Q: The target is a DUF433 domain-containing protein: MAEDLLALVVADPTVGHGQACIRGTRVPVSVVLDCLADGMSDGEIIAEYPSLTVSGIRAAAAYGARLAREDLVPLRTAP

The starting binder is a nanobody: EVQLLESGGGEVQPGGSLRLSCAASGFTLSRYQMHWYRQAPGKQREWVSTIGDDGYLLYAESVKGRFTISRDNAKNTLYLQMSSLRAEDTAVYYCARSGDYDEPPLVWGQGTLVTVKP

The predicted pose of the binder on its target:
């Protein structure tokens, strides 16, 4: 489950020289994590960033959890 | 060409019901996250509801328990069943599709007017 979610996180060379973003969007993982920290629901986040899906939001959280464990997460480049 | 065409709007009394439809063409509706938004006169467009491509359902707090989003994949049509309508639900309602990576975030329909009379 967590491995499937991490496939949704990609490096986007058009965002901050390859910032981690949600696949299929240009929304940085950091933006999604900030929304979660602000207490926004999935619906509120998707209202602000309609390209996101619920799986994309969970993927951002999974990526943050991996970083908090100080794991290196190899990312693919956004298409 | 991607097109979204809303219908089913009209005038209704408070407490009444309407079902809005959004006929999609140029893409397979079930492959995309779909939304309803609304815009009351003089106000910013606000999110109402979302149905995910895997079927998850999300609603704005102001419409929970009164509105139901659904779709009919065979007809390539999105629906919004509205019940217990209130004056503050008066708005132009828009169907929208989430965009792909290199598209704008939303692809919009033209809207259908719902008026809840006082």
């Amino acid at each position: 489950m967590a491995e499937d979610l991490l496939a949704l996180v990609v490096a986007d060379p058009t965002v901050g020289h390859g910032q981690a973003c949600i696949r299929g969007t240009r929304v940085p993982v950091s933006v999604v994590l900030d929304c979660l920290a602000d207490g926004m629901s999935d619906g509120e986040i998707i209202a602000e960033y309609p390209s996101l899906t619920v799986s994309g939001i969970r993927a951002a959280a999974a990526y943050g959890a991996r970083l908090a464990r100080e794991d290196l997460v190899p990312l693919r480049t956004a298409p | 060409e991607v097109q979204l065409l809303e219908s089913g709007g009209g005038e209704v009394q408070p407490g009444g019901s309407l079902r809005l439809s959004c006929a999609a063409s140029g893409f397979t509706l079930s492959r995309y996250q779909m939304h309803w938004y609304r815009q009351a006169p003089g106000k910013q467009r606000e999110w109402v509801s979302t149905i995910g491509d895997d079927g998850y359902l999300l609603y704005a707090e102001s419409v929970k328990g009164r509105f139901t989003i659904s779709r009919d994949n065979a007809k390539n049509t999105l629906y919004l069943q509205m019940s217990s309508l209130r004056a503050e639900d008066t708005a132009v309602y828009y169907c929208a599709r989430s965009g792909d990576y290199d598209e704008p975030p939303l692809v919009w329909g033209q809207g259908t007017l719902v008026t809840v009379k006082p």

How does it sit on the target?

A: All the structures and binding effects here are model predictions, not experimental findings. Numbering runs sequentially along each chain rather than following an antibody scheme.

The binder's Q33, in CDR1, hydrogen-bonds to the backbone of target P50 and L52 and rests against T53. From CDR3, S98 also bonds to the P50 backbone, while P105 and L106 lie against that proline. In CDR2, Y56 meets target T53 and V54, and L58 meets the target helix at D42 and G43. Framework W47 covers target G43 and A47. The binder's Y101 lies along the target's G24–R26 loop, and its neighbour D102 forms a salt bridge with R26.

Q: Does the binder variant D100Y gain or lose affinity relative to the start?

A: It gains predicted affinity and becomes the current lead. The CDR3 aspartate only grazes target G24, whereas tyrosine settles against G24 and S51, plausibly because its ring offers more surface. Binder G99 gains a backbone hydrogen bond to target S51, and binder Y101 trades its bonds to target D12 and R26 for bonds to the G24 backbone.

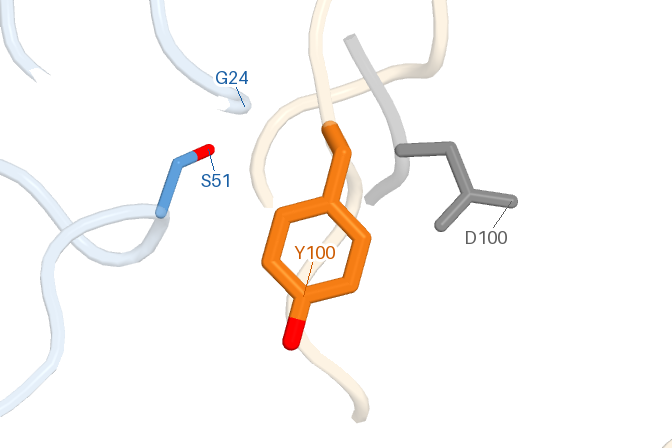
D100Y, with the old side chain in gray, the new one in orange, and target G24 and S51 in blue. The close-ups each come from a single predicted structure, whose polar contacts are dashed; the text follows the consensus of the predictions, so the two can differ.

Q: How would you categorise S98R: affinity-enhancing, reducing or neutral?

A: Strongly affinity-reducing in this prediction, so the lead keeps S98. Serine hydrogen-bonds to the backbone of target P50, while the arginine variant has no reliable placement. The longer side chain may be hard to accommodate in CDR3 as it stands.

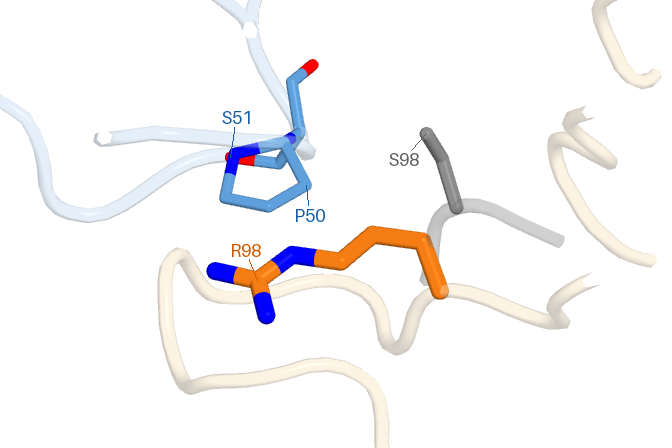
S98R beside target P50 and S51.

Q: Does Q33I improve or worsen binding?

A: It worsens predicted binding greatly and is dropped. Glutamine's amide bonds to the backbone of target P50 and L52. Isoleucine's side chain cannot do that, which may be why no convincing complex emerges.

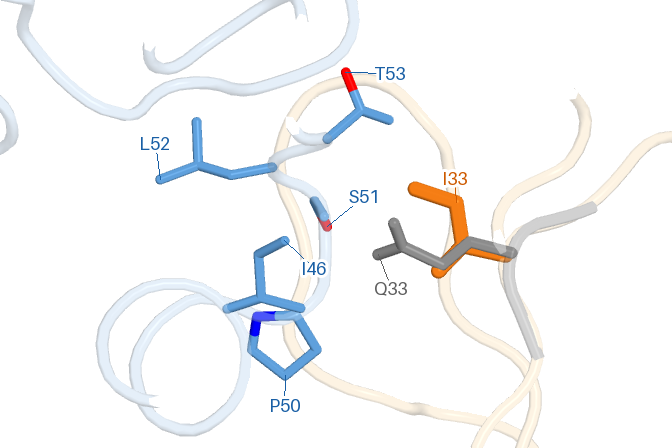
Q33I overlaid on the earlier pose, with target I46 and P50 through T53.

Q: What is the expected outcome of D54E, P105I and L106A together?

A: Probably improved binding, and all three join D100Y in the current lead. In CDR2, E54 just brushes target S55, where aspartate has no lasting contact. In CDR3, I105 keeps the contact with target P50, A106 gives it up, and neighbouring P104 now reaches P50. Binder G99 loses its bond to target S51. The loop may fit better around the target proline, but no single edit can take the credit.

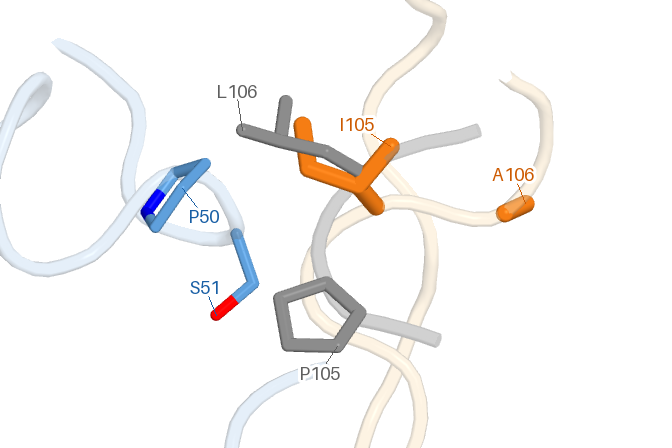
P105I and L106A near target P50 and S51.

Q: Would the nanobody bind better or worse after L57T?

A: Neither; predicted binding is similar, and the lead keeps L57. Neither residue holds a contact with the target, which probably explains the tolerance at this CDR2 position. Nearby, target T53 gains contact with binder Q33 and loses it with Y56.

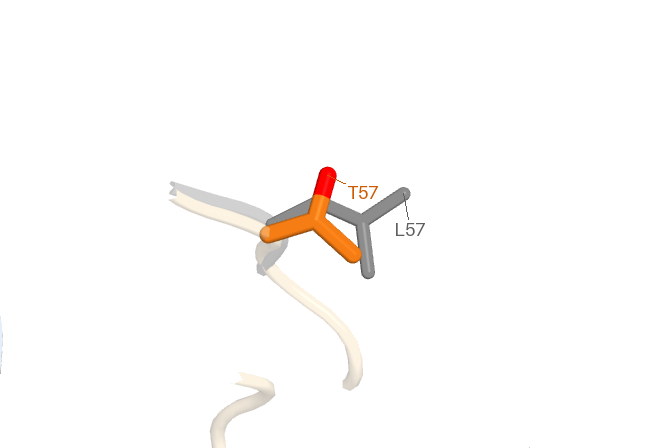
L57T, with no target residue close enough to draw.

Q: What happens to binding if we go with L58N?

A: Modelled binding gets much weaker, so L58 stays. Leucine lies against target D42 and G43, and the asparagine variant cannot be placed with confidence. Glycine leaves the helix surface exposed, and a nonpolar side chain probably covers it better than an amide that favors water.

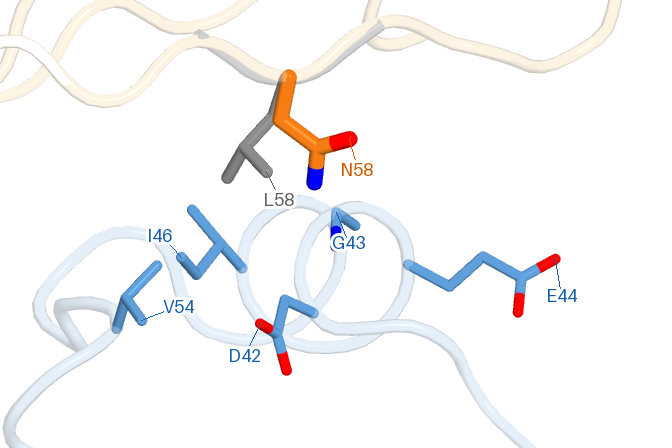
L58N overlaid on the earlier pose, with target D42, G43, E44, I46 and V54.

Q: Does Y100R gain or lose affinity against the current lead?

A: Neither gain nor loss is predicted, and Y100 remains. In this lead, tyrosine only skims target G24, while arginine lies more fully against it. That closer contact brings no clear benefit, but the result suggests the position does not require an aromatic ring.

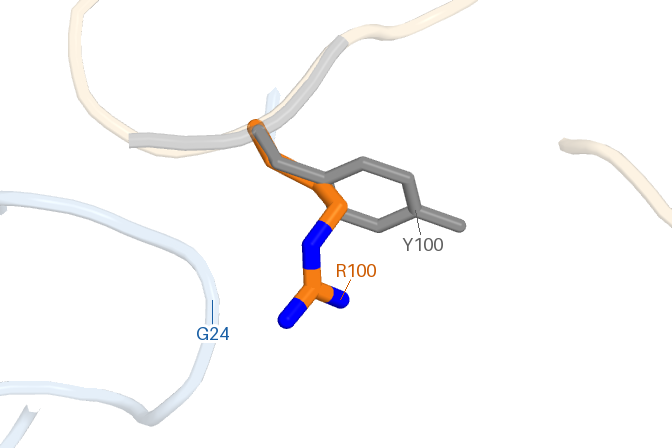
Y100R next to target G24.

Q: Which category does Y56I fall into?

A: It is computed to be sharply affinity-reducing, and is set aside. Tyrosine rests on target T53 and V54 and hydrogen-bonds to the V54 backbone. Isoleucine retains only the packing against V54, although binder Q33 picks up contact with T53. Losing the broad ring and its hydroxyl is the likely cost.

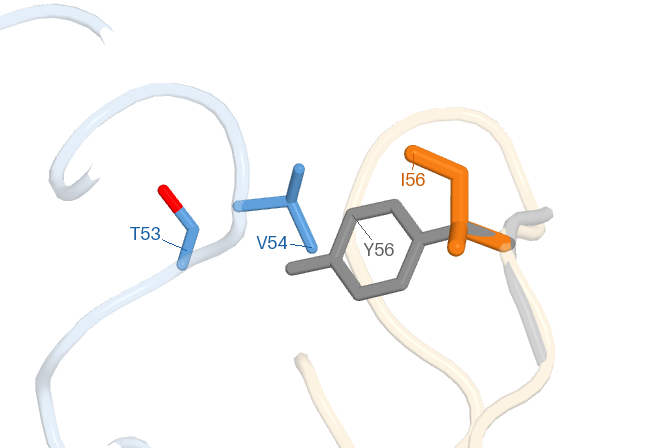
Y56I beside target T53 and V54.

Q: Can you tell me whether Q33M improves or worsens binding?

A: It worsens modelled binding severely, so Q33 stays. Methionine is flexible and close to glutamine in size, yet the variant finds no dependable pose. This suggests that filling the space cannot replace hydrogen bonds to the backbone of target P50 and L52.

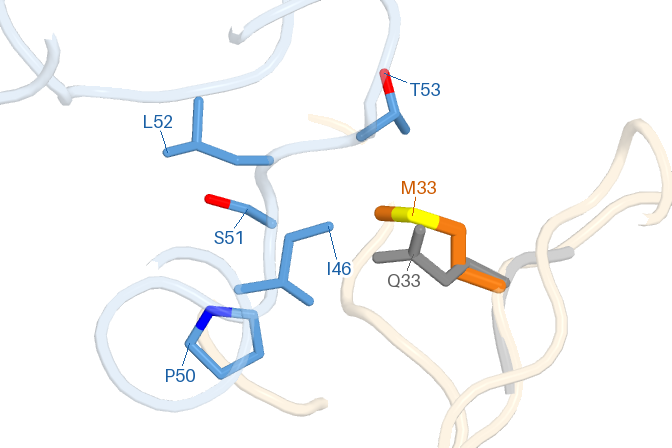
Q33M overlaid on the earlier pose, with target I46 and P50 through T53.

Q: What should we expect from L58Q?

A: Probably much diminished binding, and the lead is unchanged. Leucine's fit against target D42 and G43 gives way to an uncertain placement of the binder. Glutamine reaches farther than asparagine but also fares badly, pointing to polarity more than length as the problem.

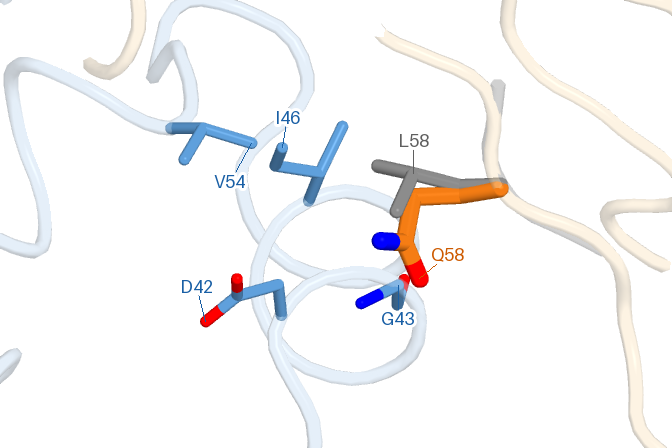
L58Q overlaid on the earlier pose, with target D42, G43, I46 and V54.

Q: Would binding be better or worse after R31S?

A: Neither; it is expected to be similar, and R31 is retained. This CDR1 position has no persistent target contact with either side chain, so its size and charge seem to matter little.

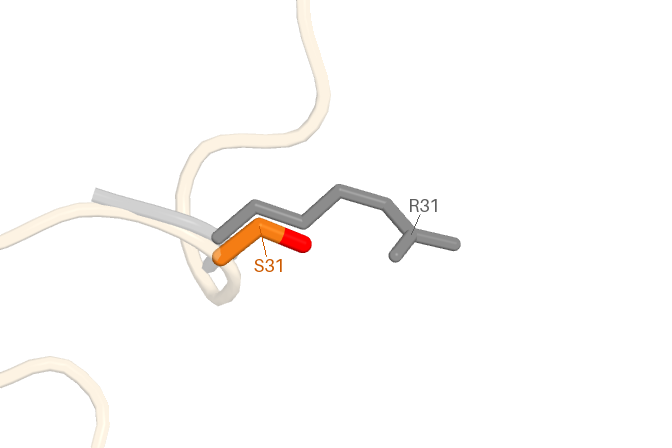
R31S, with no target residue near enough to show.

Q: What happens if we go with Y56L?

A: Predicted binding gets far weaker, so Y56 stays. The variant has no trustworthy pose. Like isoleucine, leucine lacks both the ring that spans target T53 and V54 and a hydroxyl for the V54 backbone. Being hydrophobic is apparently not enough here.

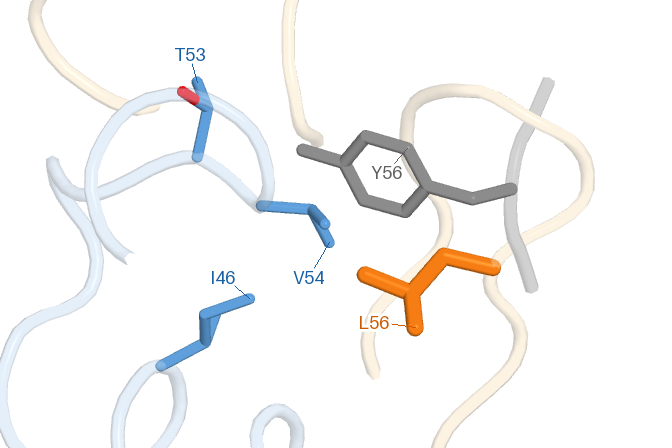
Y56L near target I46, T53 and V54.

Q: Does the Q33L variant gain or lose affinity?

A: It loses a great deal of predicted affinity and is discarded. Its position on the target is unresolved. Leucine, isoleucine and methionine differ in shape, but none of their side chains can donate hydrogen bonds to target P50 and L52, which strengthens the case for glutamine's amide.

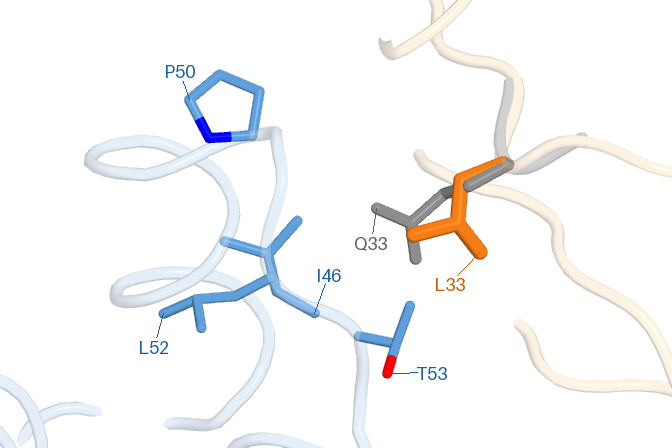
Q33L overlaid on the earlier pose, with target I46, P50, L52 and T53.

Q: How would you categorise I105R?

A: Heavily affinity-reducing, as modelled, so the lead keeps I105. Isoleucine leans on target P50, whereas the arginine variant yields no clear binding arrangement. Both proline and isoleucine make that contact, so the target ring seems to prefer a compact, nonpolar partner here to a long, charged one.

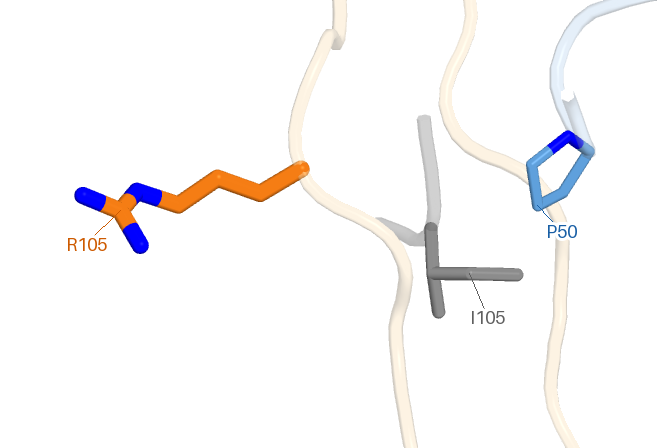
I105R overlaid on the earlier pose, with target P50.

Q: Does Y101W improve or worsen binding?

A: It worsens computed binding by a wide margin and is not kept. Tyrosine nestles against target G24, T25, R26 and P79, and its side chain hydrogen-bonds to the G24 backbone. Tryptophan preserves only the backbone-to-backbone bond with G24 and the contact with R26. Its bulkier ring, with no hydroxyl, probably matches this loop poorly.

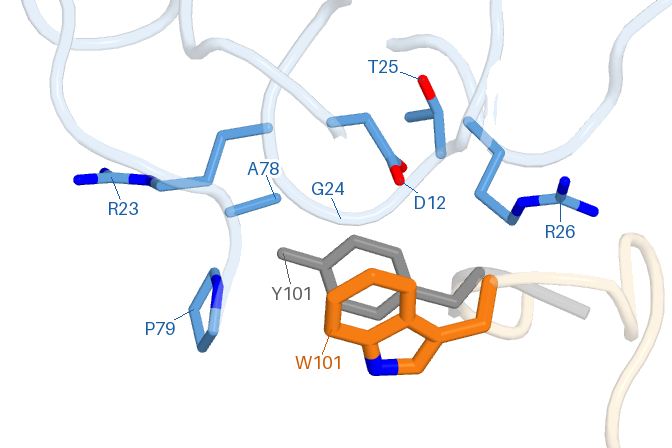
Y101W among target D12, R23 through R26, A78 and P79.

Q: What is the expected outcome of S98R on the current lead?

A: Probably improved binding, and this variant becomes the current lead. Serine's bond to the backbone of target P50 gives way to an arginine bond to the S51 backbone, with packing against S51 and T53. Binder H35 now bonds to the P50 backbone, and Y100 settles against target G24.

The same edit is strongly disfavored before D54E, P105I and L106A are present. The CDR3 edits may make room for arginine, though no variant isolates the cause. An edit's effect can depend on the sequence around it.

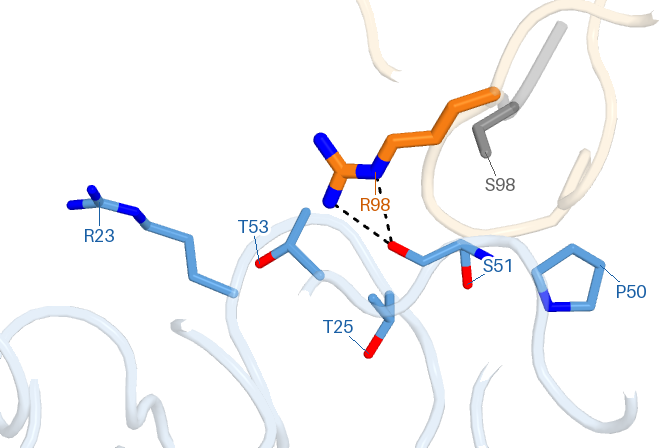
S98R with target R23, T25, P50, S51 and T53.

Q: Would the nanobody bind better or worse with Q33T, E54L and Y100Q together?

A: Far worse, the prediction says, and none is carried forward. In the lead, Q33 bonds to target P50 and L52 and touches T53, E54 grazes target S55, and Y100 rests on target G24. The variant has no credible pose to compare. Shortening Q33 is a reasonable suspect, given the other edits there, but the effects cannot be separated.

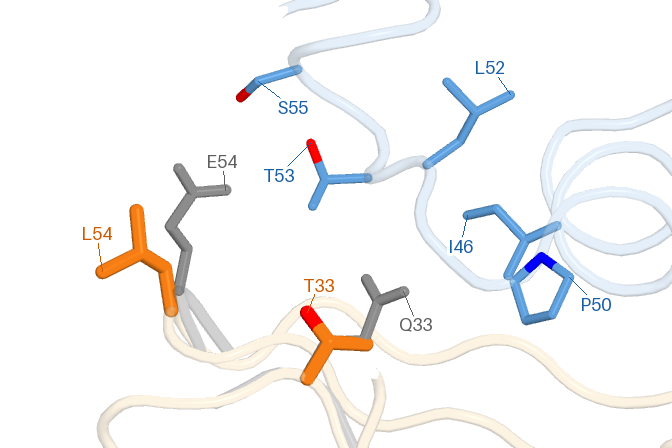
Q33T and E54L overlaid on the earlier pose, with target I46, P50, L52, T53 and S55.

Q: Which design is best overall?

A: The one carrying D54E, S98R, D100Y, P105I and L106A. Its predicted binding is far better than the starting design's, and its interface is modelled with confidence.

Its sequence is: EVQLLESGGGEVQPGGSLRLSCAASGFTLSRYQMHWYRQAPGKQREWVSTIGDEGYLLYAESVKGRFTISRDNAKNTLYLQMSSLRAEDTAVYYCARRGYYDEPIAVWGQGTLVTVKP

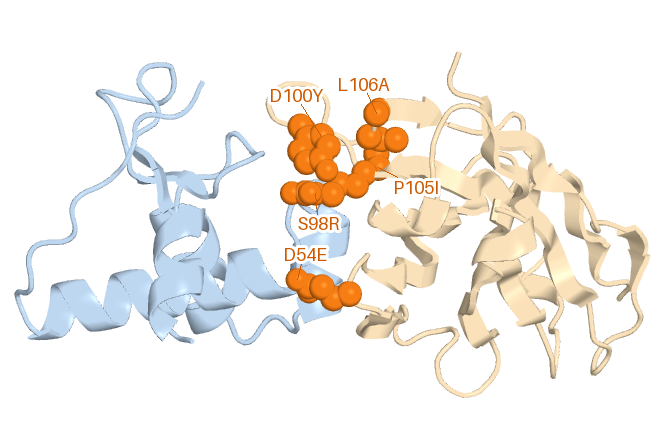
The whole final complex, with the target in pale blue, the binder in pale orange, and side chains that differ from the start as orange spheres.

Q: What does this target want from a binder?

A: The predictions favor side chains that hydrogen-bond to its exposed backbone while fitting closely against it. On the binder, that means glutamine at 33 for target P50 and L52, tyrosine at 56 for V54, and tyrosine at 101 for G24. H35 and R98 add bonds to target P50 and S51, though arginine is favored only in the design already edited at 54, 105 and 106.

They also favor nonpolar cover, with binder W47 and L58 over the target helix around G43, and P104 and I105 against target P50. Binder D102 keeps its salt bridge to target R26, although, like W47, H35 and P104, it is never varied. Binder positions 31 and 57 look tolerant, and 100 accepts tyrosine or arginine.

The predictions argue against nonpolar replacements at 33, aliphatic ones at 56, amides at 58, tryptophan at 101 and arginine at 105.